The target is the protein component of ribonuclease P from Floricoccus, part of the enzyme that matures the 5′ ends of transfer RNAs. The sequence used may represent only one domain.

Target sequence: MKKSYRIKSSQDFQRILGKKDTFANRKFVIYKDEASEKHYRVGISVGKKIGNAVTRNRVKRLVRHSLMEFSPNIENFDFLVIVRVGVEDLDFTEIKKNLKHALKHAEIYRDGDLS

Starting nanobody sequence: QVQLVESGGGSVQAGGSLRLSCAASGYTDSIDAMAWFRQAPGKGDERVAVINTLIDFPNYADSVKGRFTISQDNAKNTVYLQMNSLKPEDTALYYCASARVSMEGLRYDNWGQGTQVTVSS

Backbone model:
Amino acid sequence: MKKSYRIKSSQDFQRILGKKDTFANRKFVIYKDEASEKHYRVGISVGKKIGNAVTRNRVKRLVRHSLMEFSPNIENFDFLVIVRVGVEDLDFTEIKKNLKHALKHAEIYRDGDLS
Amino acid sequence: QVQLVESGGGSVQAGGSLRLSCAASGYTDSIDAMAWFRQAPGKGDERVAVINTLIDFPNYADSVKGRFTISQDNAKNTVYLQMNSLKPEDTALYYCASARVSMEGLRYDNWGQGTQVTVSS
């Protein structure tokens, strides 16, 4: 995923976390704000409760890979993907399913005319 | 259910410091954020600080930025409010709340009873 698509700054986190445009399911919390660029930007946050560094890095990589796969279907927003405890027990298929569910309900993911 | 118990209130001279604690017990897995609110006599409630407990990220009201710090200790299910450079206008009942993320931001489901802070000149 290109660096220009990533949200890392504390200022951006503060702005997006202050918005009331949110959705959550059992594994993911989504915060959404209007886009700051002509393409989507996403921040991935995996808190210390998820596990050690190895576990957190695995979860972060699987979420990134899911977002890369979803990229053609992601609307132009700035958004945060925050994980809940339990995500570390999911395999890649389950992560994709739960993340897609959350992104669809947040109106960030839209099916194409032909899938 | 979640139960919230505040402590650390008291009286202090202007310029002084206090540290409030809010201990959560019960079904704490349902908590996405914790916040401190205050109610001064004759005024409405003000959220002075909130921490997203999932990612350890704080936000503050303009009235307290630079003077107050919210923090958490996940092992103890406890949130703190460090209040420095206190002013008489900080005098209020301070109470904590726990929240879940909903379709329209944070929904505050549980509230503490509060602890009084009095700042004398």

The site comprises a helix bearing target F13, Q14 and L17, neighbouring strands bearing T22, F23, A24, V29, Y31 and I82, and basic residues including K20, K49 and R84. Initially, the binder's CDR2 covers the helix and I82, CDR3 lies against the strands, and D32 of CDR1 forms a salt bridge with target R84. Numbering is sequential along each chain and follows no antibody scheme.

All structures and changes in binding are computational predictions, untested by measurement. Each mutant is built on and compared with the reference, the best design up to that point.

## Mutant 1: D29->S

The CDR1 substitution D29->S is predicted to be neutral. Neither side chain makes a lasting contact with the target, and the starting design remains the reference.

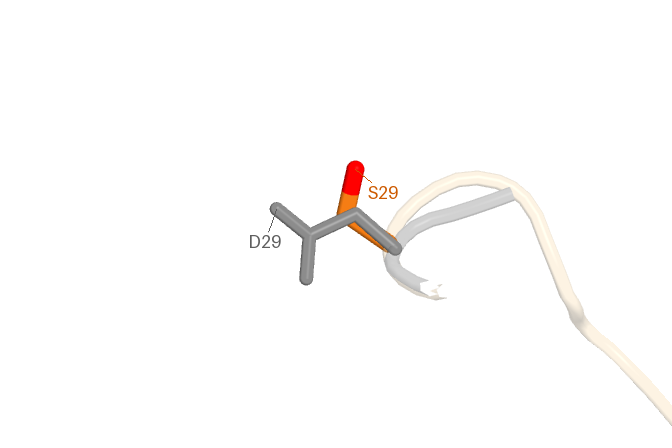
Binder D29->S is shown with the old side chain gray and the new one orange; target residues, blue in close-ups, are too distant to appear here. Each close-up shows one of several predicted models, with close polar atoms joined by dashes; the text follows the consensus of the predictions, so the two can differ.

## Mutant 2: N52->V and N59->V

Together, N52->V and N59->V in CDR2 are predicted to be beneficial. Binder N52 only grazes target L17, Y31 and I82, whereas V52 rests against L17. Binder V59 exchanges a hydrogen bond to target Q14 for packing against Q14 and L17, and framework R47 gains a hydrogen bond to the backbone of target G18.

Surrounding the leucine with nonpolar groups probably helps, although the substitutions cannot be credited separately. Both enter the reference.

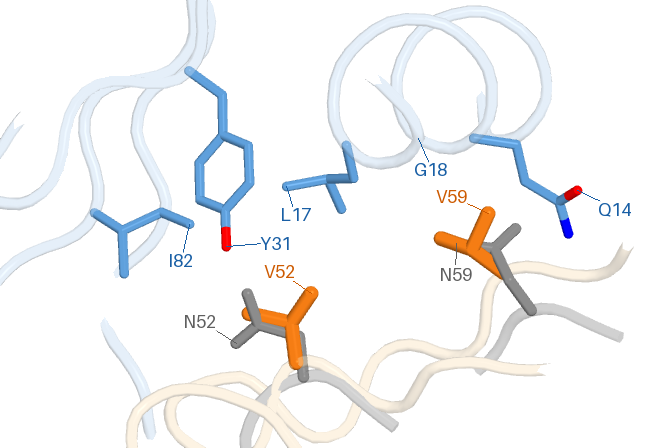
Binder N52->V and N59->V appear beside target Q14, L17, G18, Y31 and I82.

## Mutant 3: D29->S

On the new reference, D29->S again leaves the score essentially unchanged. The position still has no stable target partner, and aspartate is kept.

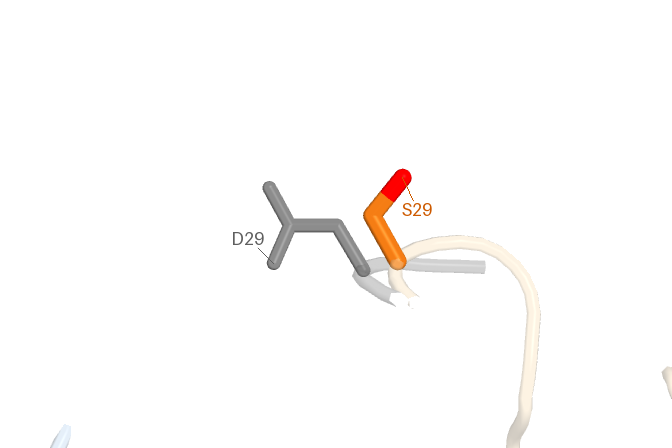
Binder D29->S has no target residue near enough to draw.

## Mutant 4: L54->F

L54->F in CDR2 is predicted to be strongly deleterious. The binder's leucine lies against target I82, but the mutant cannot be placed reliably on the target. The ring may be too bulky, though there are no dependable contacts to confirm this.

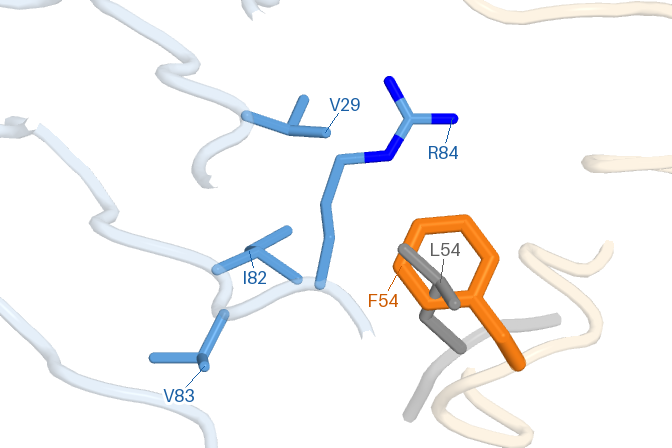
Binder L54->F is shown with target V29, I82, V83 and R84.

## Mutant 5: V52->F and L106->T

Combining V52->F in CDR2 with L106->T in CDR3 gives a mutant inferior by the score. Binder F52 reaches target Y31 as well as L17, and T106 adds a hydrogen bond to target T22 beside the existing backbone bond. However, binder V59 loses target L17, and binder R47 loses G18. The large ring may displace its neighbours from the helix, but its effect is not isolated.

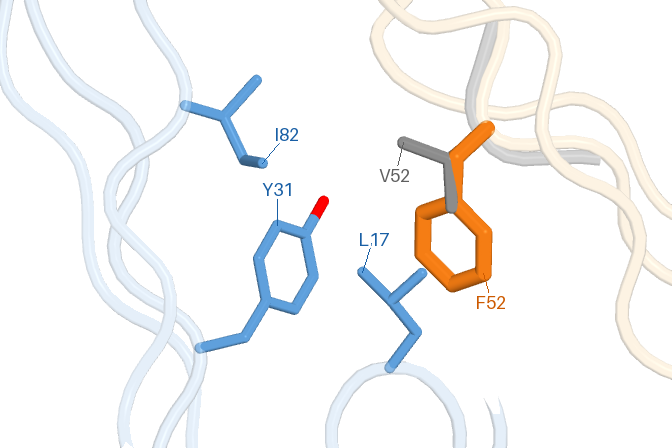
Binder V52->F appears with target L17, Y31 and I82.

## Mutant 6: D32->Y and V59->F

The pair D32->Y and V59->F is far inferior by the score. Binder Y32 contacts target V29 and hydrogen-bonds to Y31, at the expense of the salt bridge with R84. Binder F59 retains target L17 but not Q14, while binder V52 loses L17. Lost charge pairing, crowding at the helix or both could be responsible.

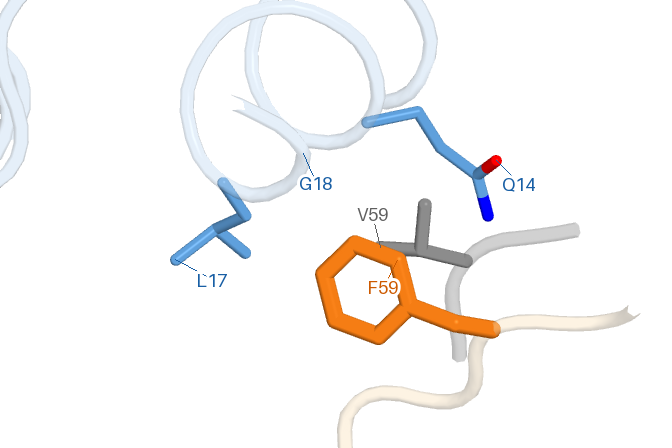
Binder V59->F is drawn beside target Q14, L17 and G18.

## Mutant 7: F57->E

A strongly deleterious effect is predicted for F57->E. This CDR2 ring covers target F13, Q14 and L17, and with glutamate no trustworthy binding arrangement emerges. A carboxylate is probably ill suited to burial against so nonpolar a surface.

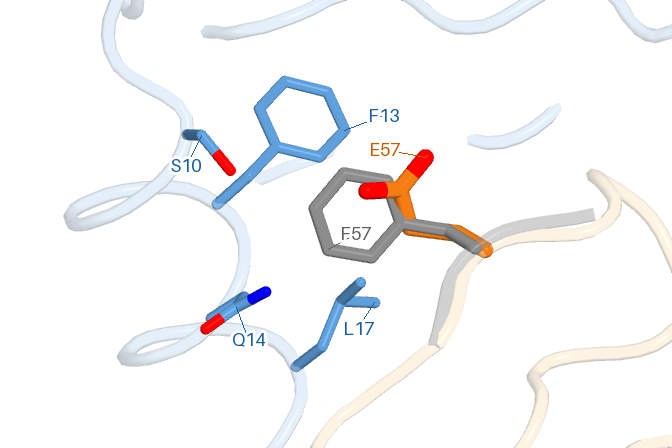
Binder F57->E is shown with target S10, F13, Q14 and L17.

## Mutant 8: S102->I

S102->I in CDR3 is markedly inferior by the score. The serine's backbone hydrogen-bonds to that of target A24, whereas isoleucine makes a backbone bond to T22 instead. Binder V101 also loses target F23, and binder V59 loses L17. The bulky, branched side chain seems to shift the loop along the target strand.

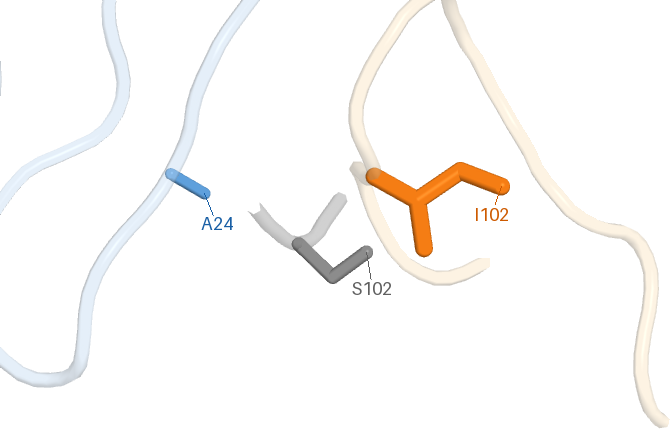
Binder S102->I appears next to target A24.

## Mutant 9: M103->Q and L106->P

The CDR3 substitutions M103->Q and L106->P are jointly predicted to be deleterious. Binder M103 pairs with the backbone of target A24 and contacts N25, H101 and H105; glutamine meets only F23. Proline, which lacks an amide hydrogen, loses the backbone bond between binder position 106 and target T22. Either change could loosen the loop.

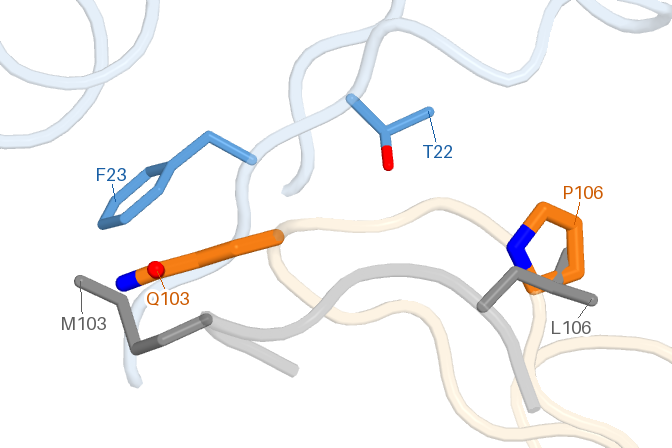
Binder M103->Q and L106->P are shown with target T22 and F23, the old binder overlaid on the new pose.

## Mutant 10: V52->I

By the score, V52->I is inferior to the reference. Both side chains contact target L17, but binder R47 loses its bond to target G18, and binder V101 loses F23 and its backbone bond to R84. Despite new contacts elsewhere, this suggests that position 52 has little room for even one more carbon.

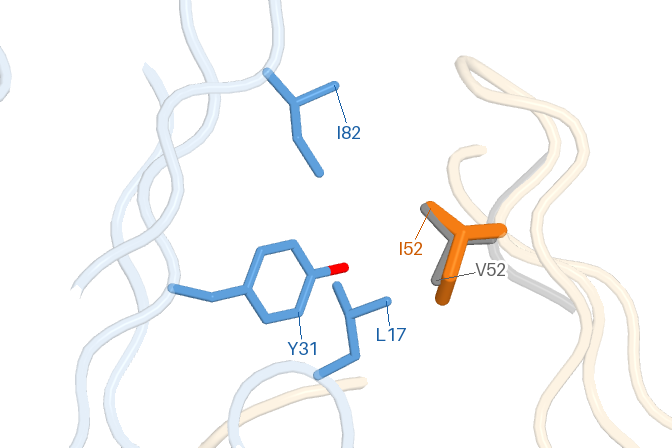
Binder V52->I is drawn with target L17, Y31 and I82.

## Mutant 11: A33->L and V59->N

A33->L in CDR1, combined with the reversion V59->N, is predicted to be deleterious. Binder L33 brushes target Y31, which alanine does not reach. Binder N59 hydrogen-bonds to the backbone of target Q14 but gives up valine's packing against Q14 and L17, and binder L54 loses I82. Reduced nonpolar contact is a plausible cause, to which either substitution may contribute.

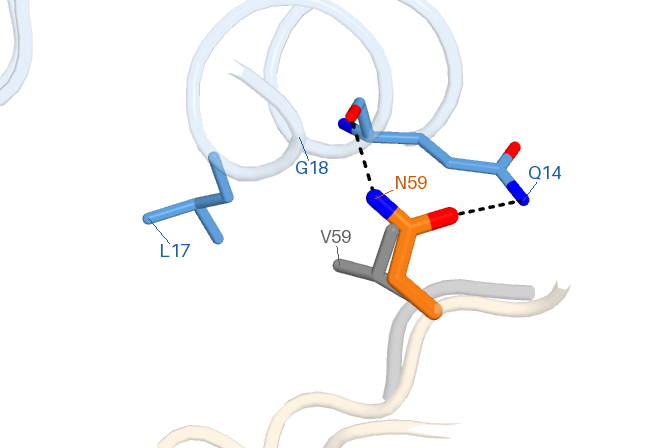
Binder V59->N appears beside target Q14, L17 and G18.

## Mutant 12: A33->T

A33->T is superior by the score and is carried forward. Unlike alanine, threonine makes glancing contact with target Y31, while binder L106 trades its backbone bond to target T22 for packing against it. These small differences do not clearly explain the gain.

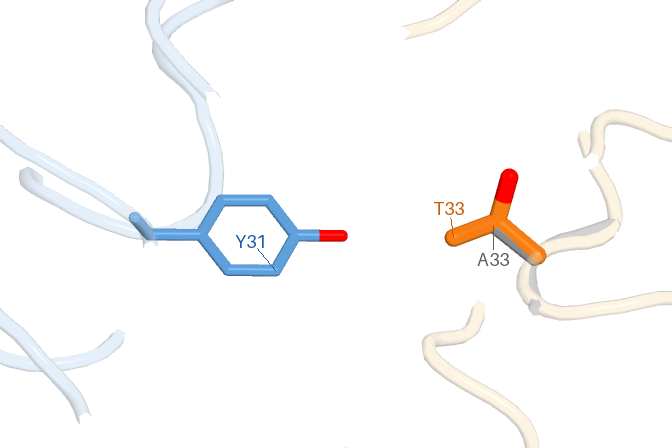
Binder A33->T is shown near target Y31.

## Mutant 13: V59->N and V101->A

Pairing V59->N with V101->A is predicted to be strongly deleterious. In CDR3, A101 keeps the backbone bond to target R84 but forfeits valine's contacts with T22, F23, A24 and V29. Binder N59 again replaces helix packing with a bond to the backbone of target Q14. Both patches thus lose nonpolar cover, which probably accounts for the large penalty.

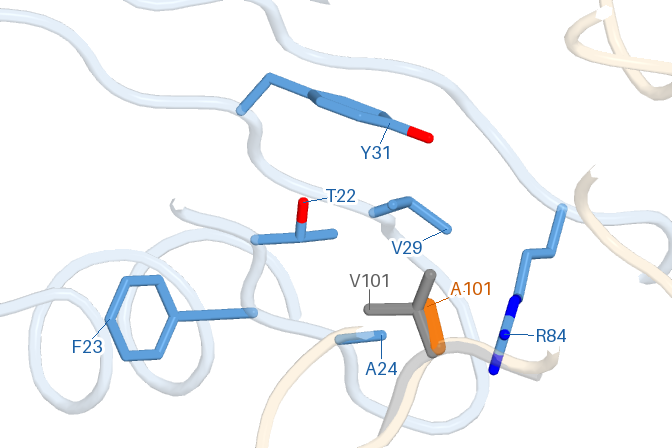
Binder V101->A is drawn among target T22, F23, A24, V29, Y31 and R84.

## Mutant 14: M103->N and G105->Y

With M103->N and G105->Y, the binder is far inferior by the score. N103 only skims the target strand, losing methionine's backbone pairing with target A24 and its contacts with H101 and H105. Binder Y105 leans on target K20, whereas glycine lightly touches T22 and F23. Loss of the methionine anchor would fit mutant 9, although replacing a flexible glycine may also strain the loop.

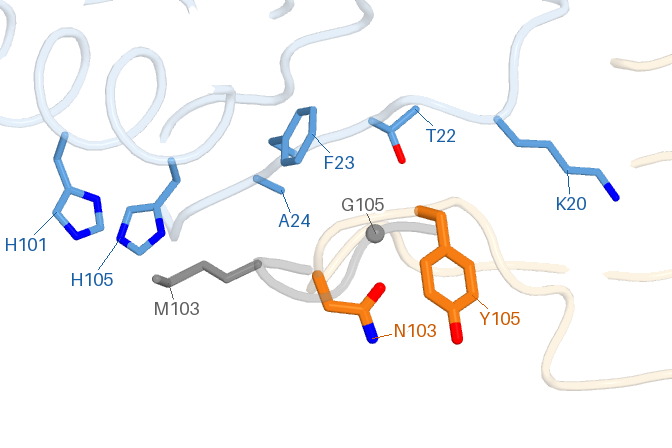
Binder M103->N and G105->Y appear with target K20, T22, F23, A24, H101 and H105.

## Mutant 15: M34->V and V101->I

M34->V and V101->I together are predicted to be beneficial, and both join the reference. Position 34 in CDR1 has no persistent target contact before or after. Binder I101 preserves valine's contacts and adds target Y31, while binder L54 gains target R84 and binder M103 gains A24. Fuller coverage of the strands is a likely explanation, though V34 could act indirectly.

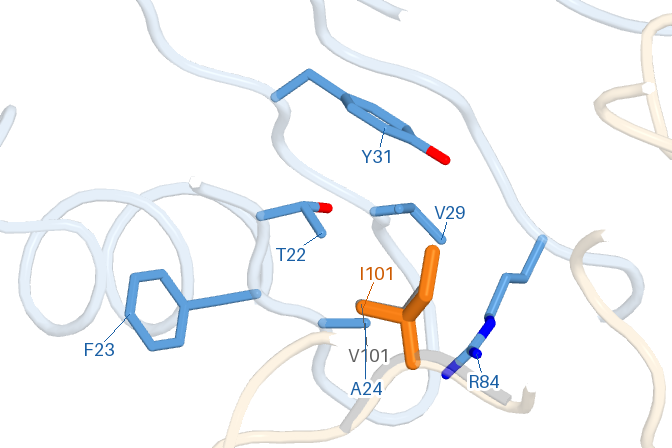
Binder V101->I is shown among target T22, F23, A24, V29, Y31 and R84.

## Mutant 16: I101->M

The prediction for I101->M is strongly deleterious. Methionine retains target V29, Y31 and the backbone bond to R84, but loses T22, F23 and A24. Hydrophobicity alone appears insufficient: branching near the backbone, as in valine and isoleucine, probably supplies the shape this surface needs.

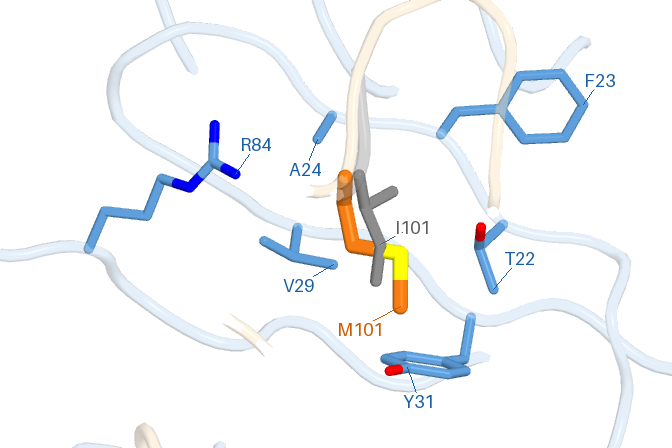
Binder I101->M appears among target T22, F23, A24, V29, Y31 and R84.

## Mutant 17: V59->T

V59->T is much inferior by the score. Threonine replaces a methyl group with a hydroxyl, keeping contact with target Q14 but losing L17. Binder R47 also comes close to the similarly charged target K20. Because size hardly changes, the result suggests that nonpolar character matters at position 59.

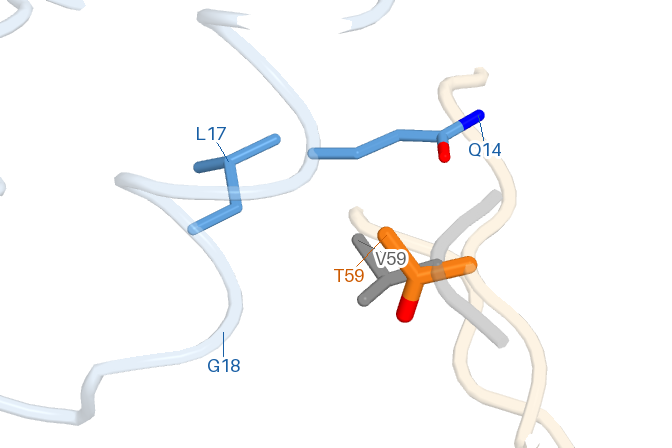
Binder V59->T is drawn beside target Q14, L17 and G18.

## The resulting design and the target's preferences

The best design is mutant 15, which carries A33->T, M34->V, N52->V, N59->V and V101->I. It is far superior to the starting nanobody by the score, and its interface is predicted with confidence.

Final sequence: QVQLVESGGGSVQAGGSLRLSCAASGYTDSIDTVAWFRQAPGKGDERVAVIVTLIDFPVYADSVKGRFTISQDNAKNTVYLQMNSLKPEDTALYYCASARISMEGLRYDNWGQGTQVTVSS

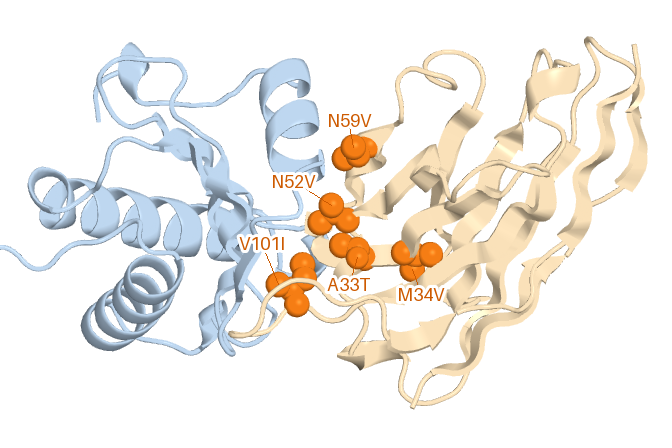
The final complex shows the target in pale blue, the binder in pale orange and the side chains that differ from the start as orange spheres.

The predictions favor a binder that covers both the helix and the strands with closely fitted nonpolar side chains. Around target L17, they favor an aromatic ring at binder position 57 and compact valines at 52 and 59, with leucine retained at nearby position 54. On the strands, they favor a branched hydrophobic residue at binder position 101, isoleucine in the best design. Beside it, S102 and M103 pair with the backbone of target A24, and the methionine reaches target H101 and H105. The best design also keeps the salt bridge from binder D32 to target R84 and a threonine at binder position 33, while position 29 accepts aspartate or serine.

The predictions disfavor charge at binder position 57, polarity at 59, extra bulk at 52, 54 or 102, and an unbranched side chain at 101. New contacts generally fail to compensate when they come at the cost of packing around target L17 or backbone pairing with target A24.